Student: How can a small helical protein grip a site that mixes aromatic and aliphatic side chains with charges of both signs? The target is a MarR family transcriptional regulator from Streptomyces, and its partner is an 88-residue minibinder.

Target sequence: MTLNADEHALLRLIAQSPEPVAASDFFHTIRPANFERSAAEEDPRRVAWQEKQFGLYKAMIDLHDAGLIRIVHPANGERPDLMEATEAGHAALN

Starting binder: MSEEEKKKKIEEVVEELEEEAIKKLEELVKERPKDSIQLLVTRALWYFEFLVRNALWPFEIDEEILQELKRKLAERLEKKVKELKKEQ

The predicted pose of the binder on its target:
């Protein structure tokens, strides 16, 4: 299976984590904001950043659907939703 | 903007995004009828959290507040998915 850049980056960070992690914690690491926090909703840099964040969200969904990550702690609000790489996920990184 | 005005804005946005998450759940139930209730709720909460973090990015929402919002929404989503599966 061929991973796009976002999927590869996200899977690598999850797989390198010594414990299960919330995948969304890495979105800002992979695609940091390069504009002021006060930027208006329609600011082109904020809009572009949100599109990149959506790409990472889609990558997380695709990794889960492909069986490369699994849910350890489901999202229920009492604890963060936590994930880990599966054996297939580790193999996909080579 | 005063703290009270920020709070009201946040509450309004959150209410709108909760409804979007419920709509997402309805779509997921139709698209993924074999997924467990727990997985469907989790997927809808992922969408909710994604939307909240983007829409409220300027406000740097408190993580404890966000997790409490997710907890309350999870109860609503679980109830909703059980209702939807009974109708199928």
């Amino acid at each position: 299976m061929t991973l796009n850049a976002d999927e590869h980056a996200l899977l690598r960070l999850i797989a390198q984590s010594p414990e299960p992690v919330a995948a969304s914690d890495f979105f800002h690491t992979i695609r940091p904001a390069n504009f002021e926090r006060s930027a208006a909703e329609e600011d082109p840099r904020r809009v572009a950043w949100q599109e990149k964040q959506f790409g990472l969200y889609k990558a997380m969904i695709d990794l889960h659907d492909a069986g490369l990550i699994r849910i350890v702690h489901p999202a229920n609000g009492e604890r963060p939703d936590l994930m880990e790489a599966t054996e297939a996920g580790h193999a996909a990184l080579n | 903007m005063s703290e009270e005005e920020k709070k009201k804005k946040i509450e309004e946005v959150v209410e709108e995004l909760e409804e979007e998450a419920i709509k997402k759940l309805e779509e997921l139930v139709k698209e993924r009828p074999k997924d467990s209730i727990q997985l469907l709720v989790t997927r809808a909460l992922w969408y909710f959290e994604f939307l909240v973090r983007n829409a409220l990015w300027p406000f740097e929402i408190d993580e404890e507040i966000l997790q409490e919002l997710k907890r309350k929404l999870a109860e609503r989503l679980e109830k909703k998915v059980k209702e939807l599966k009974k109708e199928q």

Tutor: It must cover nonpolar surface while leaving polar groups a partner or access to water. All structures and binding outcomes here are computed predictions, not assay measurements. Each mutant is built on, and compared with, the best design so far, the parent sequence.

Student: First comes Q38H+Q67S+R71E. Binder Gln38 and Gln67 graze the target loop from Pro74 to Pro80, and binder Arg71 rests on its Gly77.

Tutor: Predicted binding is weaker. His38 meets target His73, but the other new residues make no lasting contact, so losing touch with the loop may be the cost.

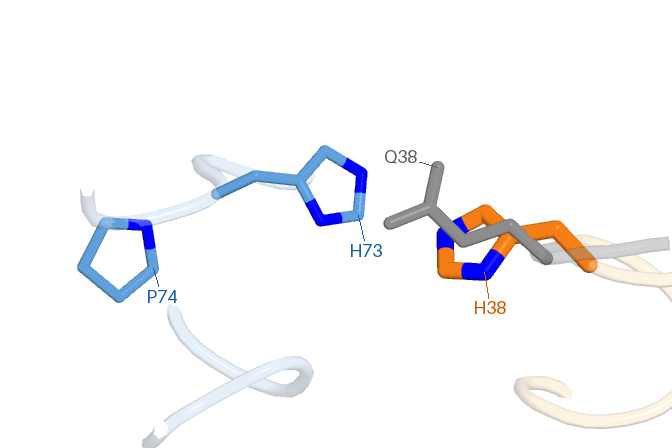
Q38H, with the old side chain gray, the new one orange, and target His73 and Pro74 blue. Here and below, any dashes link polar atoms that lie close in one sampled model; some don't hold up in repeat predictions, and the text doesn't count them.

Student: What about Q38F+E49H+A55W? Gln38 skims target Pro74, Glu49 sits near the like charge of target Asp81, and Ala55 has a backbone hydrogen bond with target Arg46.

Tutor: Predicted binding is essentially unchanged, so the parent sequence stays. Phe38 lies against target Ile71, His73 and Pro80, His49 hydrogen-bonds to target Ser24, and Trp55 reaches target Glu41. Binder Asn54 loses its backbone bond, perhaps offsetting these gains.

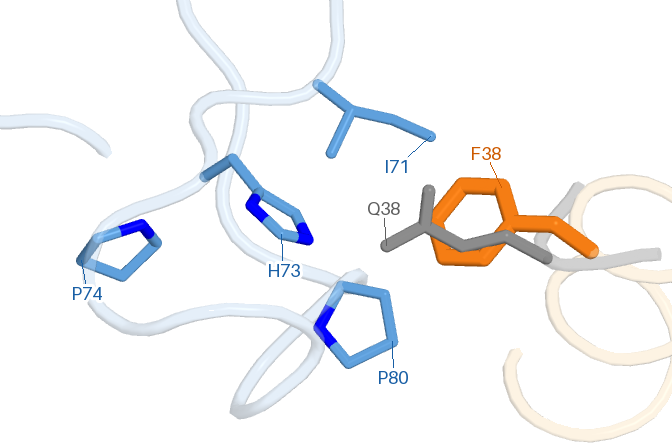
Q38F beside target Ile71, His73, Pro74 and Pro80.

Student: And R32K+P58Q+Q67H? Arg32 forms a salt bridge with target Asp65, Pro58 leans on target Arg46, and Gln67 brushes target Arg79.

Tutor: This mutant is predicted to bind worse. Lys32 keeps the bridge, Gln58 hydrogen-bonds to target Arg46, and His67 settles against target Arg79. These contacts don't explain the decline.

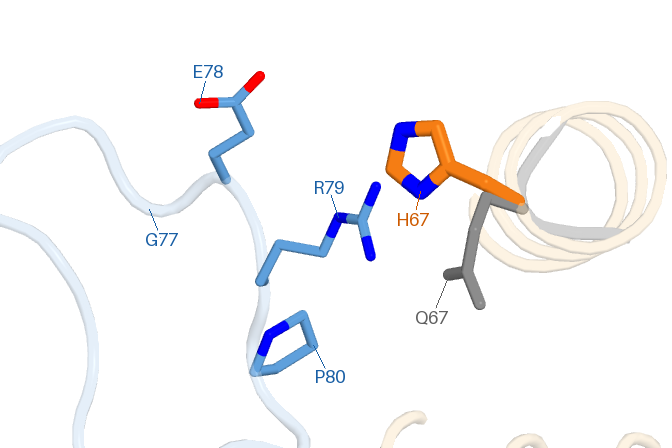
Q67H near target Gly77 through Pro80.

Student: Next is Q38D+N54F+W57Y. Gln38 is peripheral, Asn54 has a backbone bond with target Arg46, and Trp57 nestles among target Ala33, Phe35, Glu36, Arg37 and Trp49.

Tutor: Predicted binding is reduced. Binder Phe54 gains target Trp49, Gln50 and Gln53, the tyrosine covers less than the tryptophan did, and Asp38 hardly reaches target His73. No single substitution can be blamed.

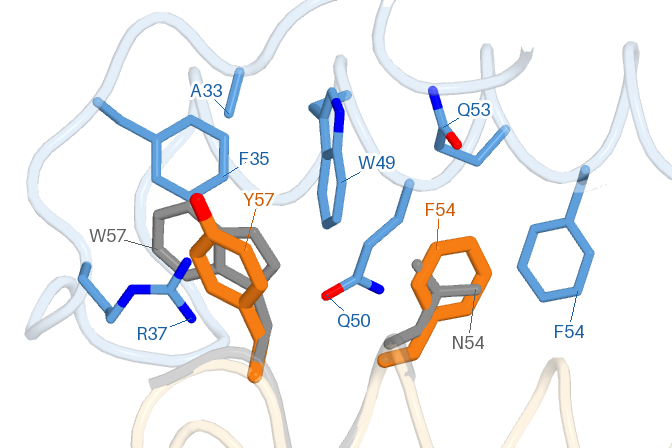
W57Y+N54F among target Phe35, Arg37, Trp49 and Gln53.

Student: What of R43A+L45A+Y47E? Arg43 engages target Ile61, His64 and Asp65, Leu45 grazes target Ala75, and Tyr47 lies on target Tyr57.

Tutor: It is predicted to bind worse. Glu47 makes a backbone bond with target Tyr57, but binder positions 43 and 32 both lose their salt bridges to target Asp65. Leaving that acid unpaired probably hurts.

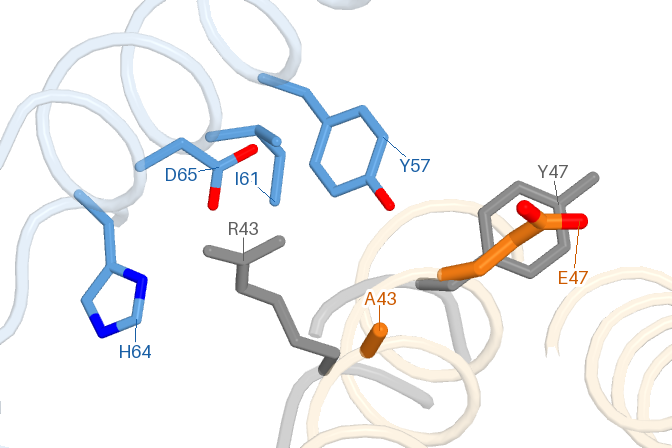
R43A+Y47E with target Tyr57, Ile61, His64 and Asp65.

Student: L45K+Y47R+E49I replaces that same leucine and tyrosine, plus the glutamate near target Asp81.

Tutor: Predicted binding is weaker. Lys45 and Ile49 find no stable partner, and Arg47 only skims target Tyr57. Lost packing there may outweigh any relief from charge repulsion.

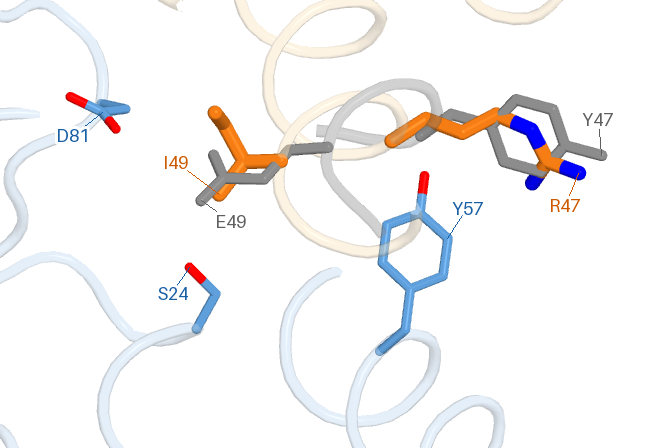
Y47R+E49I with target Ser24, Tyr57 and Asp81.

Student: How does L39F+E49P+E60I fare? Leu39 brushes target His64, Glu49 neighbors target Asp81, and Glu60 forms a salt bridge with target Arg37.

Tutor: Predicted binding is far weaker, and no reliable bound arrangement emerges. Proline probably disrupts the binder's second helix, its main contact surface, and isoleucine cannot form the salt bridge.

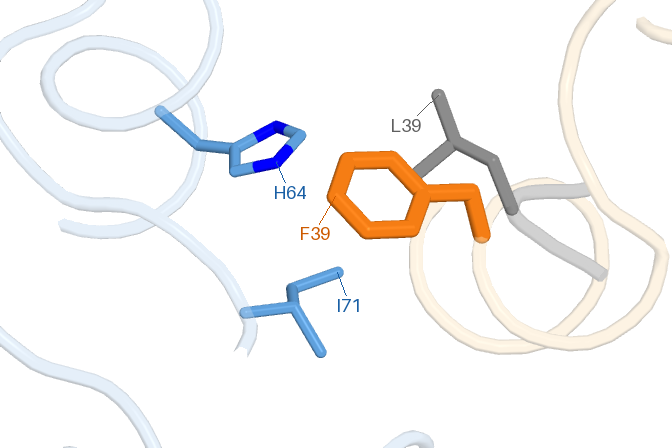
L39F laid onto the parent's pose, near target His64 and Ile71.

Student: What about W57Y alone, replacing the tryptophan among target Phe35, Arg37 and Trp49?

Tutor: Predicted binding is about the same, and the substitution isn't adopted. Tyrosine keeps those contacts and the backbone bond with target Arg37, while trading target Glu36 for His28. Either aromatic ring seems adequate.

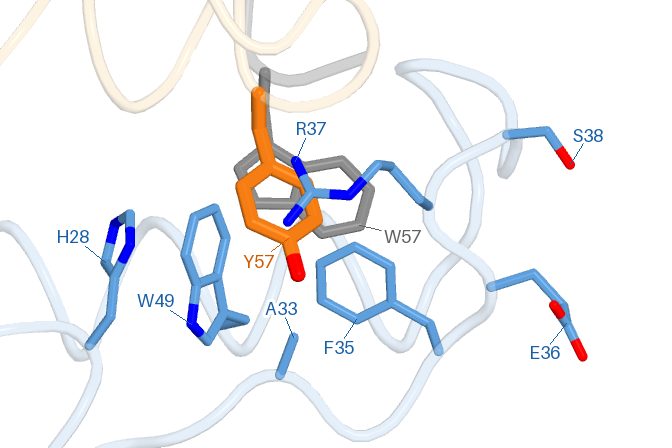
W57Y amid target His28, Phe35, Arg37 and Trp49.

Student: And L45D+Y47I+P58W? The old residues touch target Ala75 (lightly), Tyr57 and Arg46, respectively.

Tutor: This one is predicted to bind far worse, with no trustworthy placement. Tryptophan might crowd its surroundings, or aspartate might destabilize the helix, but both are guesses.

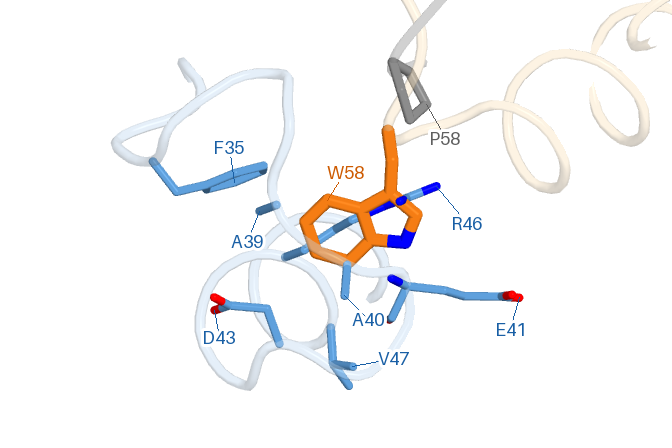
P58W superimposed on the parent's pose, near target Phe35, Glu41 and Arg46.

Student: R43P+L45Y+Y47P changes the arginine paired with target Asp65, the leucine near target Ala75 and the tyrosine on target Tyr57.

Tutor: Predicted binding is greatly reduced, and the complex is too uncertain to read contacts from. Proline lacks the amide hydrogen that helical bonding needs, so these two likely distort the second helix.

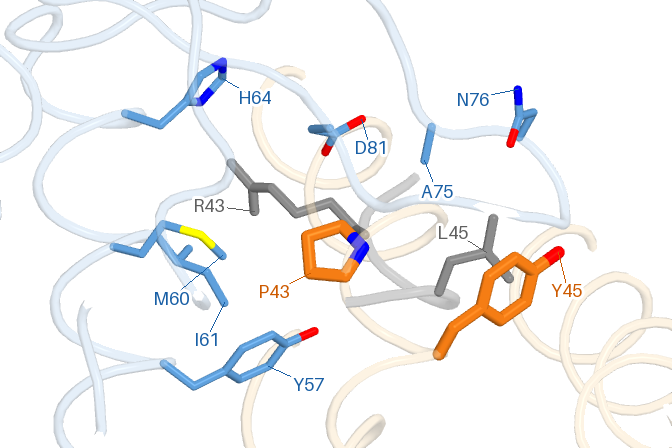
R43P+L45Y with target Ile61, His64 and Ala75.

Student: What does N54L do? The asparagine offers a backbone bond with target Arg46.

Tutor: Predicted binding is stronger, and this becomes the parent sequence. Leucine keeps the bond and fits against target Trp49, Gln50, Gln53 and Phe54, while binder Phe50 gains target Phe27. A nonpolar side chain probably buries this partly aromatic patch better than a polar amide.

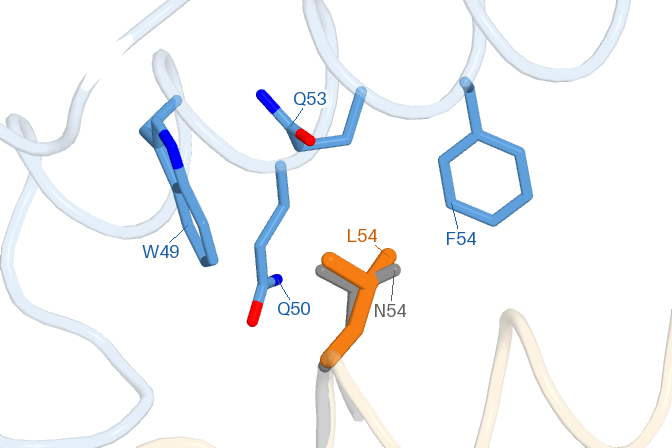
N54L against target Trp49, Gln50, Gln53 and Phe54.

Student: Then Y47L+A55Y+W57Y? Tyr47 lies on target Tyr57, Ala55 has its backbone bond with target Arg46, and Trp57 sits by target Phe35 and Trp49.

Tutor: Predicted binding is improved, and all three join the parent sequence. Leu47 and Tyr55 preserve their predecessors' contacts, binder Tyr57 picks up target His28, and Leu54 loses its backbone bond. W57Y alone was neutral earlier, so the other substitutions or the combination may be responsible, though the contacts don't show how.

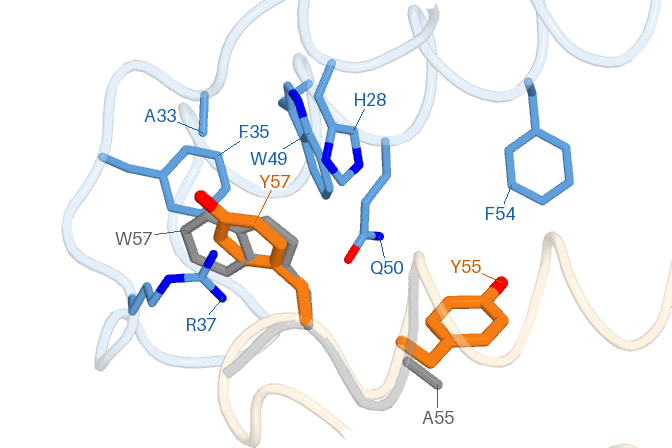
W57Y+A55Y with target His28, Phe35, Arg37 and Trp49.

Student: How about T42D, where the threonine rests on target Ala75?

Tutor: Predicted binding is roughly unchanged, so threonine stays. Aspartate leaves target Ala75 and just grazes Ile71, suggesting that the original contact matters little.

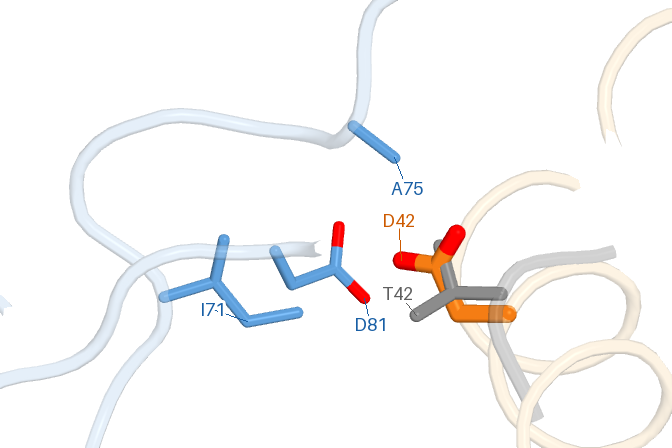
T42D near target Ile71, Ala75 and Asp81.

Student: And Q38V+L54Q+Y57T? Gln38 skims target Pro74, while binder Leu54 and Tyr57 both press against target Trp49 and its surroundings.

Tutor: The mutant is predicted to bind much worse. Val38 has no steady partner, Gln54 regains the backbone bond but loses target Gln50 and Phe54, and Thr57 scarcely reaches target Arg37 and Trp49. Uncovering the aromatic patch is the likely cause.

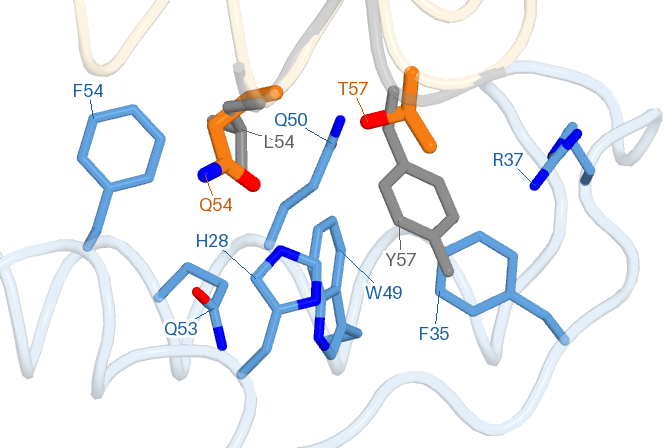
L54Q+Y57T with target Phe35, Arg37, Trp49 and Phe54.

Student: What about K24E+E68A+R71K? Of the old residues, only Arg71 steadily touches the target, at Gly77.

Tutor: There is little change in predicted binding, and the parent sequence stands. Glu24 brushes target Tyr57, while Ala68 and Lys71 hold nothing, so the arginine's contact appears dispensable.

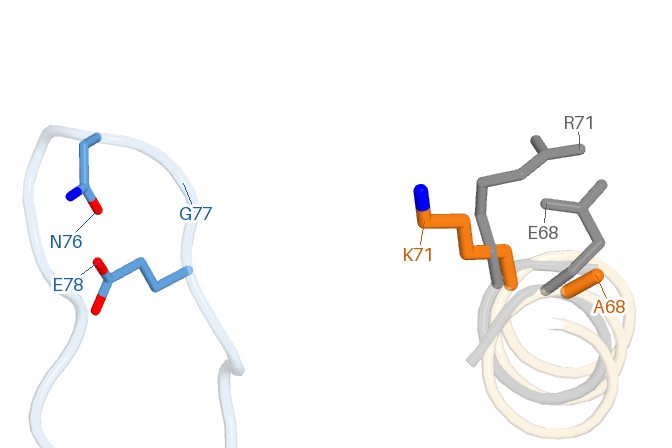
R71K+E68A near target Asn76, Gly77 and Glu78.

Student: Consider Q38E+P58S+A74G. Gln38 grazes target Pro74, Pro58 leans on target Arg46, and Ala74 meets target Asn76.

Tutor: It is predicted to bind better and becomes the parent sequence. Glu38 and Gly74 make no lasting contact, and Ser58 only skims target Arg37 and Arg46. Binder Gln67 gains target Glu78, while binder Tyr57 loses target Ala33. The contacts leave this improvement unexplained.

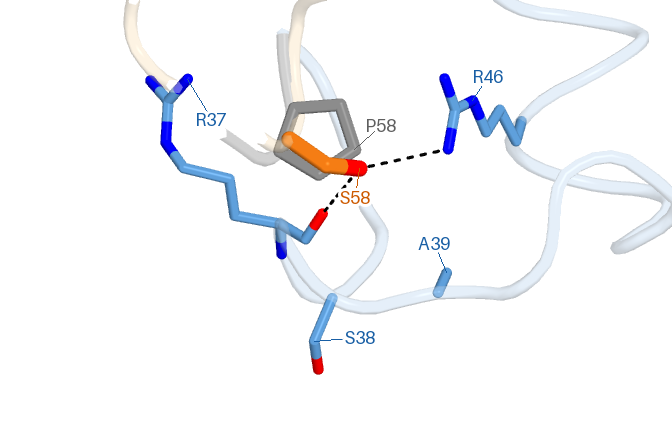
P58S beside target Arg37, Ser38, Ala39 and Arg46.

Student: And R32K+L54A+R71P? Arg32 pairs with target Asp65, Leu54 covers the patch around target Trp49, and Arg71 touches target Gly77.

Tutor: Predicted binding is sharply reduced. Lys32 keeps the bridge, but Ala54 offers only a backbone bond with target Gln50, and binder Pro71 and Gln67 lose hold of the target loop. Alanine is probably too small, and proline may also bend the third helix.

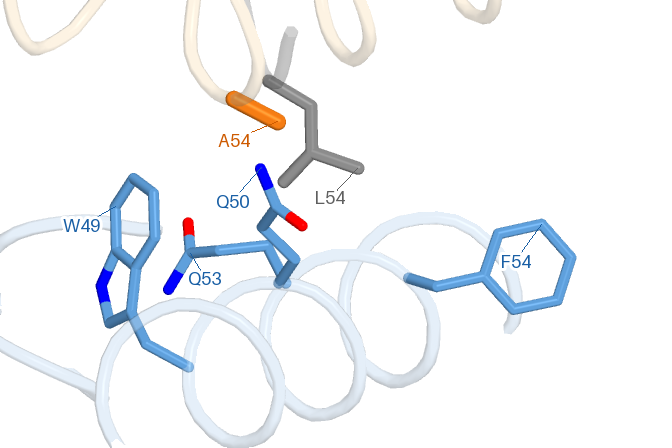
L54A facing target Trp49, Gln50, Gln53 and Phe54.

Student: Which design comes out best overall?

Tutor: The one carrying Q38E+Y47L+N54L+A55Y+W57Y+P58S+A74G. It is predicted to bind far better than the start, with a confidently modelled interface.

Final binder: MSEEEKKKKIEEVVEELEEEAIKKLEELVKERPKDSIELLVTRALWLFEFLVRLYLYSFEIDEEILQELKRKLGERLEKKVKELKKEQ

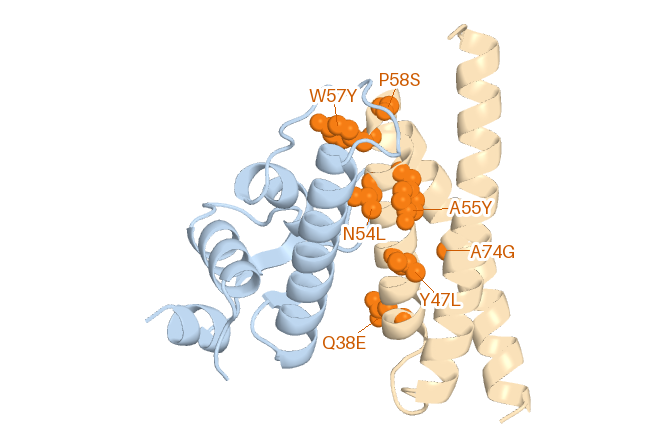
The final complex, with the target pale blue, the binder pale orange, and side chains that differ from the start as orange spheres.

Student: So what does this target want from a binder?

Tutor: The predictions favor an intact helix with a nonpolar face. Leucine at binder position 54, against target Trp49 and Phe54, has the clearest support. Binder position 57 suits an aromatic ring, and position 47 takes leucine or tyrosine against target Tyr57. Binder Trp46 covers target Met60, Ile61, Ile71 and Met83, and binder Phe50 meets target Phe27, Phe54 and Tyr57, though no mutant tests either position.

Around that face, the predictions favor complementary charges: binder Arg32 and Arg43 for target Asp65, and binder Glu60 for target Arg37. They disfavor prolines within the binder's contact helices, charge at position 47, and small or polar replacements for the leucine at 54 and the ring at 57, although these warnings all come from mutants with several substitutions.